Biochemist: A methionine sits amid the charged side chains of this site on a bacterial dinitrogenase iron-molybdenum cofactor biosynthesis protein. What suits such a surface?

The target sequence is: MNIAICTTGESLDSNLDERFGRCENFLIYNSETEKFTVVKNRAKDEASGAGRNAVKQLSENGVDLVLAPHIGPKGLTALEAMEIEAYDFGDSKSVEDAINNFKAGILEKVTNRKGGLRKV

The starting minibinder, 67 residues long, is: QPPTALEKRLARQMRFYARVINYYRRREERHGGLRARRARRRRLRADRIFDRLFRRYAAAVDRRDAQ

Co-folded model of the target and the binder:
């Protein structure tokens, strides 16, 4: 499974980036090999459509899910089309912390437009 | 409301063109000269098609949400 994490840096101890579509980098972690690569987010400086274009880049890189902050509605629409799941990294302290919290099952899944799920 | 047949088709096409974009981006990076220029042209065409598909997909989603 290829997991992307929004980050300001290039290592597992790097800070998380509080932006999705305009984050500095995506760290792409493979959960089976425990290896990673880092790609610069091509969308961060675009005048419009950053969320959509970030999702396009994630799909190009074979990403299955993303650990991210708040994601705007166009980004969520693109994630749905590309079959990429999103989890809110919440109070995680670093990329590695976010990965560990995801593996522990404590991160909240981000859902597109599904009313009523808050009480399920 | 579940996705419409149109939305599902557009999403499948978007996923296909994302793979095409990746293929030509890798070839563009790996080759030089005429091969790189051809790969760039094909990638840019696929990028434009993807963007058009997304606009249609998003509009279809917006229409479903308005119902």
């Amino acid at each position: 499974m290829n997991i992307a994490i929004c980050t300001t840096g290039e290592s597992l101890d790097s800070n998380l980036d509080e932006r999705f579509g305009r984050c500095e980098n995506f760290l792409i972690y493979n959960s089976e090999t425990e290896k990673f690569t880092v790609v610069k987010n091509r969308a961060k400086d675009e005048a419009s459509g950053a969320g959509r274009n970030a999702v396009k880049q994630l799909s190009e890189n074979g990403v299955d899910l993303v650990l991210a902050p708040h994601i705007g509605p166009k980004g969520l629409t693109a994630l749905e089309a590309m079959e990429i799941e999103a989890y809110d990294f919440g109070d995680s302290k670093s990329v590695e912390d976010a990965i560990n919290n995801f593996k522990a099952g404590i991160l909240e899944k981000v859902t597109n437009r599904k009313g009523g799920l808050r009480k399920v | 409301q579940p996705p419409t047949a149109l939305e599902k088709r557009l999403a499948r096409q978007m996923r296909f063109y994302a793979r095409v974009i990746n293929y030509y981006r890798r070839r563009e990076e790996r080759h030089g000269g005429l091969r790189a220029r051809r790969a760039r042209r094909r990638r840019l065409r696929a990028d434009r098609i993807f963007d058009r598909l997304f606009r249609r997909y998003a509009a279809a989603v917006d229409r479903r949400d308005a119902q």

Structural biologist: Every structure here is computed, and every effect on binding is a model's judgment of the interface, not a measurement. Each candidate carries substitutions in the binder and is compared with the reference, the best design so far.

Biochemist: What does R15E do?

Structural biologist: R15, in helix 1, hydrogen-bonds to the backbone of target A81, rests against M82 and forms a salt bridge with E83. With glutamate, predicted affinity falls. E15 still touches M82, but probably repels E83.

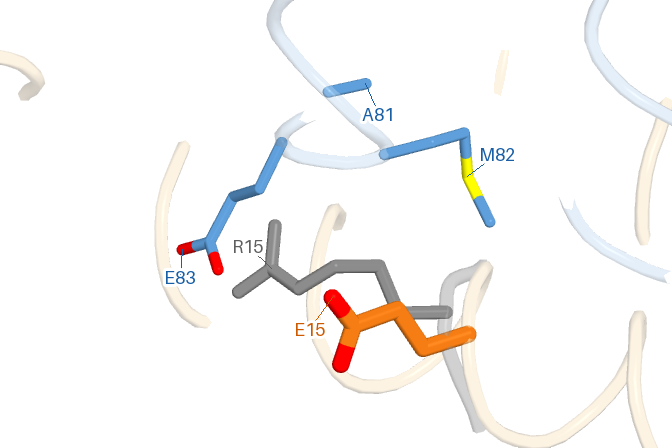
R15E beside target A81, M82 and E83, with the old side chain gray, the new one orange and target residues blue. Each close-up shows one of several predicted models, with close polar atoms joined by dashes; some don't hold up in repeat predictions, and the text doesn't count them.

Biochemist: And R15S?

Structural biologist: This replaces the same arginine facing target A81, M82 and E83, and it also underperforms in silico. Serine only grazes M82. Since a neutral residue loses too, arginine's reach and charge seem useful in themselves.

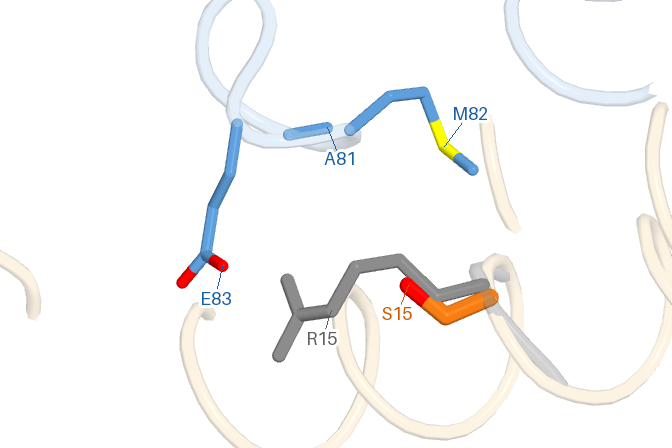
R15S with target A81, M82 and E83.

Biochemist: How about R25M, F54L and R64A together?

Structural biologist: R25 in helix 1 pairs with target E60, near R42. In helix 2, F54 lies against target R52, T77 and A78, and R64 is near target R113. Predicted affinity falls sharply. The binder shifts, M25 loses the salt bridge, L54 misses R52, and A64 has no lasting contact. This candidate cannot separate those effects.

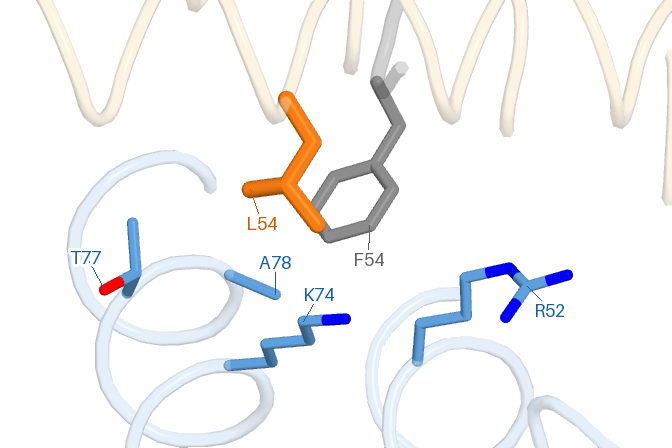
F54L among target R52, K74, T77 and A78.

Biochemist: What about R25M alone?

Structural biologist: The arginine paired with target E60 is now the only change, and predicted affinity again decreases steeply. Methionine merely brushes target R42 and E60, suggesting that the salt bridge matters greatly. That could account for the previous loss, though it doesn't show the other substitutions to be harmless.

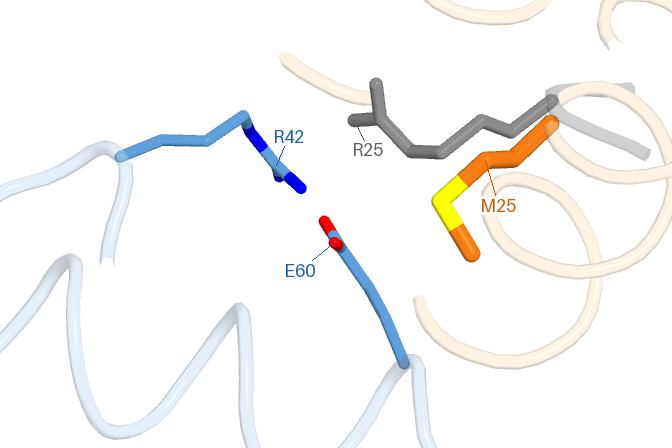
R25M near target R42 and E60.

Biochemist: What happens with F54W?

Structural biologist: The phenylalanine covers target R52, T77 and A78. Predicted affinity rises with tryptophan, and this becomes the reference. W54 keeps those partners, and its broader ring may cover them better. Elsewhere, binder R19 hydrogen-bonds to the backbone of target S59, binder V61 meets T77, and binder D51 loses its salt bridge with target K56.

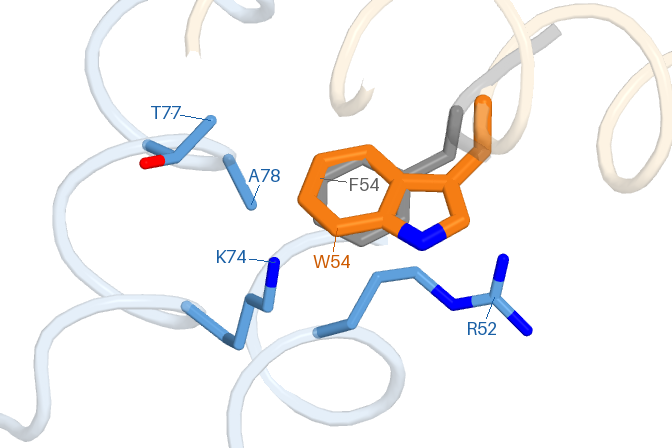
F54W among target R52, K74, T77 and A78.

Biochemist: And A11G, I21E and D51E?

Structural biologist: In helix 1, A11 touches target A81 and I21 touches target E60. D51, in helix 2, now pairs with target R52. The combination underperforms in silico. G11 hardly reaches A81, E21 pairs with target K56 but sits near E60, and E51 keeps R52. Lost packing or repulsion between acids could be responsible.

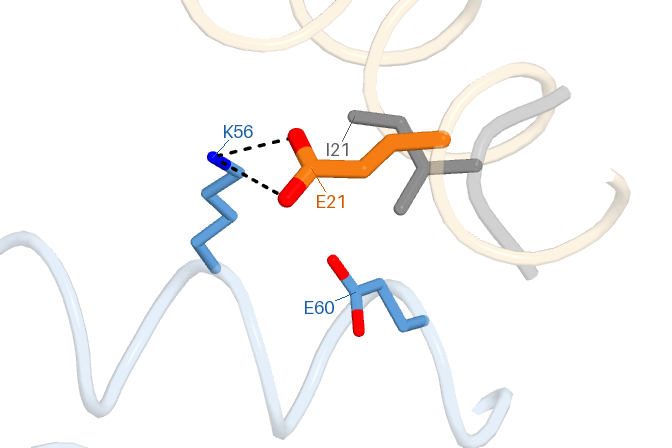
I21E beside target K56 and E60.

Biochemist: Suppose D51E comes with A11M and D65Q?

Structural biologist: A11 and D51 contact target A81 and R52 respectively, while D65, late in helix 2, forms a salt bridge with target R113. Predicted affinity decreases. M11 and E51 keep their partners, but Q65 only skims target N112. The missing charge pair is a plausible cause, though it isn't isolated.

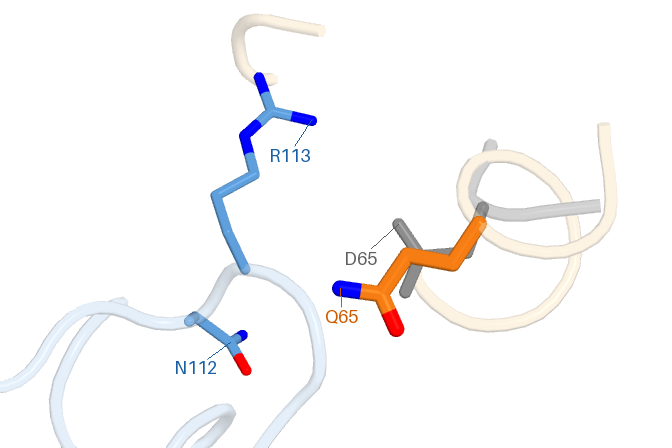
D65Q with target N112 and R113.

Biochemist: What do A18V, N22A and D47N give?

Structural biologist: In helix 1, A18 scarcely reaches target S59, E60 and M82, and N22 hydrogen-bonds to the E60 backbone. D47, in helix 2, pairs with target K56 but lies near E60. Predicted affinity increases, so all three join W54 in the reference. V18 nestles against S59 and E60, A22 still touches E60, and N47 hydrogen-bonds to K56. Fuller packing and less repulsion may outweigh the lost contacts, including binder R19's hydrogen bond, but no single substitution can take the credit.

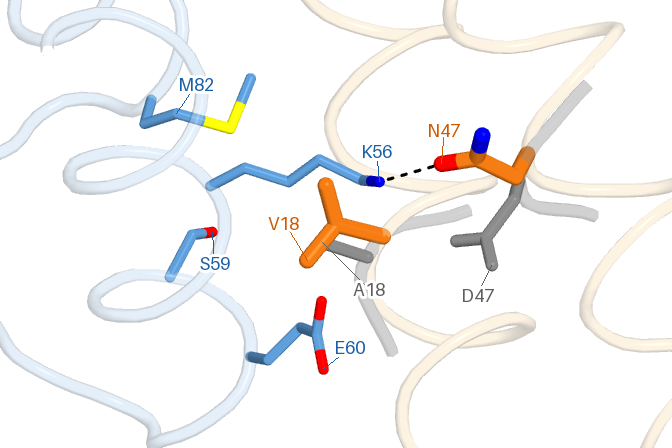
A18V and D47N with target K56, S59, E60 and M82.

Biochemist: How does F50Y fare?

Structural biologist: F50, in helix 2, leans on target R52 and K56. Predicted affinity is essentially unchanged, so the reference stays. Y50 keeps only K56, while binder V18 gains target M82, perhaps an even trade.

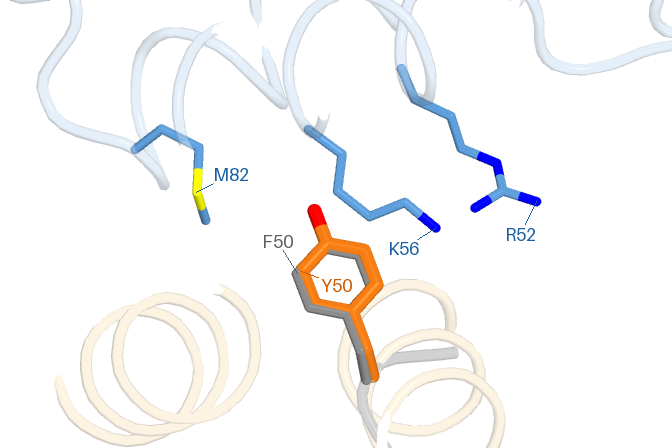
F50Y near target R52, K56 and M82.

Biochemist: And I21L, F50G and Y57K?

Structural biologist: I21 touches target E60, F50 touches target R52 and K56, and Y57 in helix 2 covers target T77 and A81. This candidate underperforms badly in silico. It cannot be placed reliably on the target, so its contacts are unknown. Removing two aromatic rings plausibly strips away too much packing.

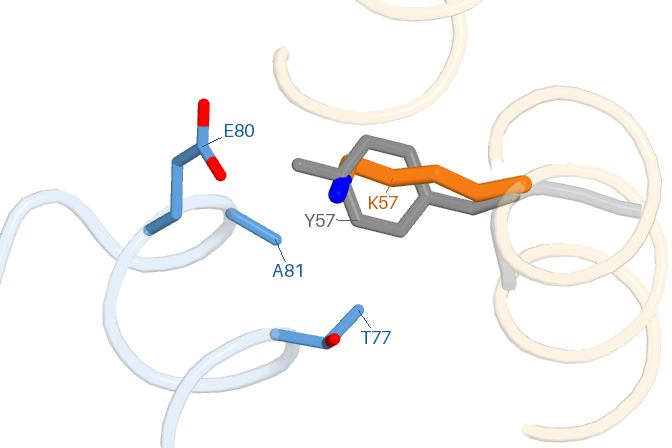
Y57K with target T77, E80 and A81, the variant laid onto the reference's pose.

Biochemist: What does V61Y do?

Structural biologist: V61, in helix 2, sits against target T77 and R113. Predicted affinity holds about level, and valine stays. Y61 hydrogen-bonds to target E80 and N112, but binder D65 loses its bridge to R113, which may cancel the gain.

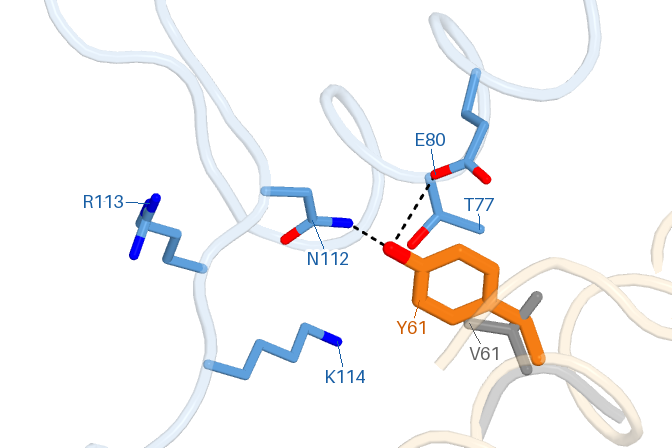
V61Y among target T77, E80, N112 and R113.

Biochemist: How about A11M, V61A and R64E?

Structural biologist: A11 touches target A81, V61 touches target T77 and R113, and R64 now pairs with target E80, near R113. There is a large fall in predicted affinity. The binder repositions, with M11 still on A81, A61 just grazing target R52, and E64 lacking a stable partner. Reduced packing and the reversed charge may together unseat this end of helix 2.

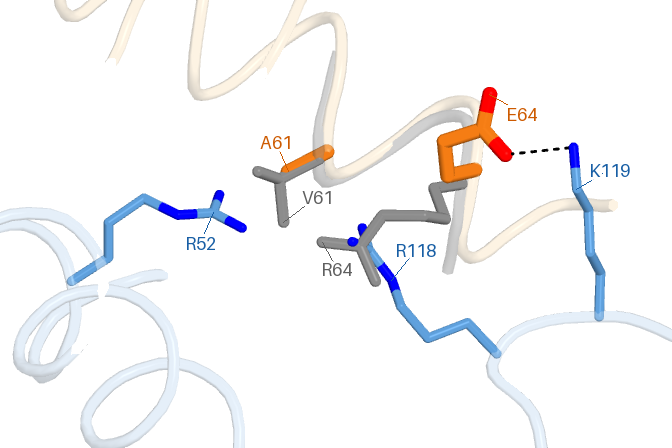
V61A and R64E with target R52, R118 and K119, the old binder laid onto the new pose.

Biochemist: And R25E, Y57I and R64Y?

Structural biologist: The two arginines pair with target E60 and E80 respectively, and Y57 covers target T77 and A81. Predicted affinity decreases greatly. No dependable arrangement emerges to explain why. Given R25M, an acid facing E60 is a likely contributor.

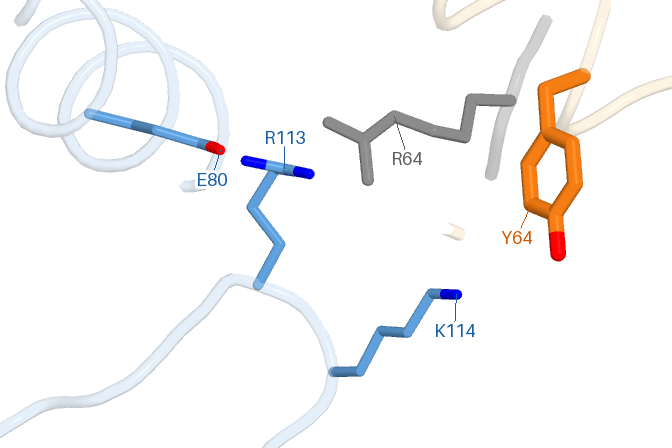
R64Y with target E80, R113 and K114, the variant laid onto the reference's pose.

Biochemist: What about P3I?

Structural biologist: P3, in a loop near the binder's start, makes only glancing contact with target E80. Predicted affinity hardly moves, and the reference stands. I3 finds no consistent partner, so this position seems peripheral.

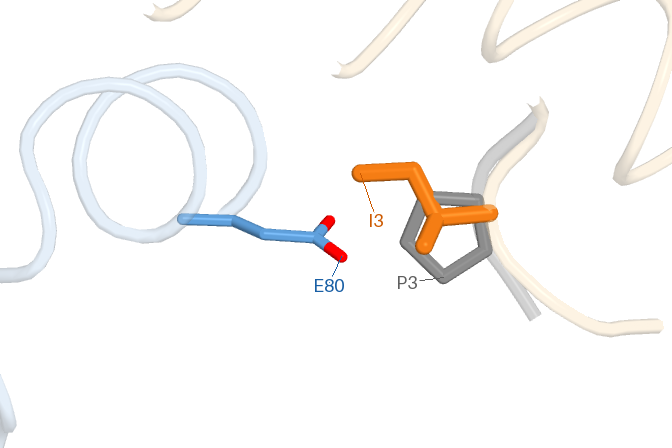
P3I with target E80.

Biochemist: What comes of D51E, Y57G and V61L?

Structural biologist: D51 pairs with target R52, Y57 covers target T77 and A81, and V61 meets target T77 and R113. The candidate underperforms by a wide margin in silico. In a shifted pose, E51 pairs with target K56 near E60, L61 retains T77, and G57 holds on to nothing. I suspect the missing ring, and glycine also tends to destabilize helices, but Y57G is not isolated here.

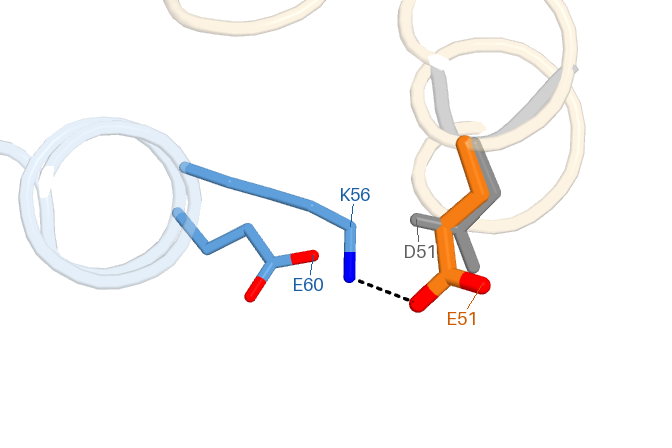
D51E with target K56 and E60, the old binder laid onto the new pose.

Biochemist: And N47E?

Structural biologist: N47 hydrogen-bonds to target K56. Predicted affinity stays about the same, so asparagine remains. E47 forms a salt bridge with K56, but that lysine now lies near binder R25, possibly offsetting the benefit.

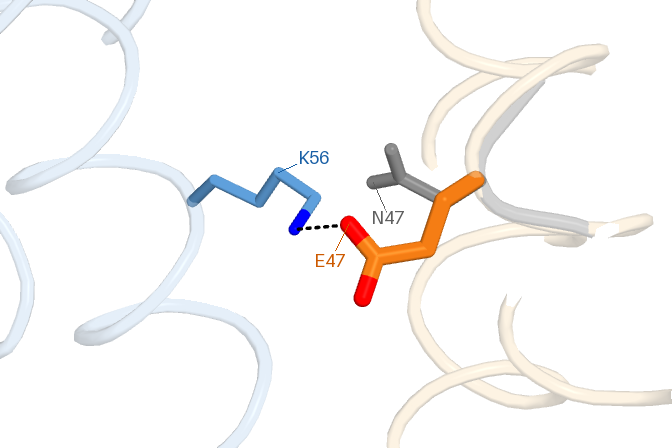
N47E beside target K56.

Biochemist: Which design is best overall?

Structural biologist: The one carrying A18V, N22A, D47N and F54W. It far outperforms the start in silico, and its interface is modelled with confidence.

Its sequence is: QPPTALEKRLARQMRFYVRVIAYYRRREERHGGLRARRARRRRLRANRIFDRLWRRYAAAVDRRDAQ

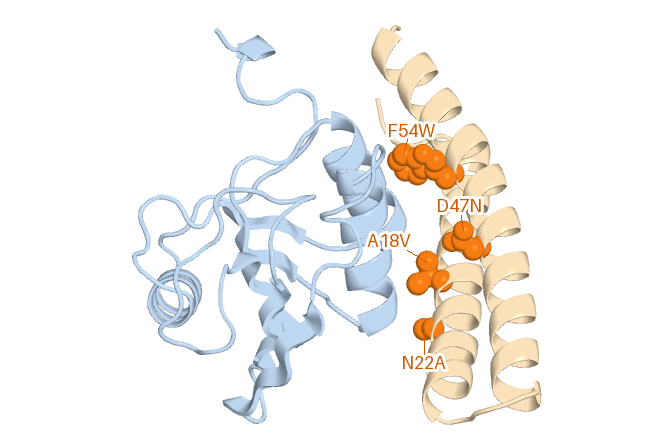
The final complex, with the target pale blue, the binder pale orange and side chains that differ from the start as orange spheres.

Biochemist: So what does this target want from a binder?

Structural biologist: The predictions favor two helices combining aromatic packing with matched charges. The clearest evidence supports binder arginines at 15 and 25, facing target E83 and E60, and tryptophan at 54, over target R52, K74, T77 and A78.

Less directly, they favor aromatic rings at binder positions 50 and 57, compact nonpolar residues at 11, 18, 21, 22 and 61, and a polar partner for target K56 at 47, where asparagine and glutamate do about equally well. Binder M14 covers target A81 and M82, while binder D51, D62, R64 and D65 pair with target R52, K74, E80 and R113 respectively.

The predictions argue against giving up R15 or R25, and against combinations that strip out the aromatic rings or break the charge pairs at the end of helix 2. Extra hydrogen bonds may bring nothing when they cost an existing salt bridge.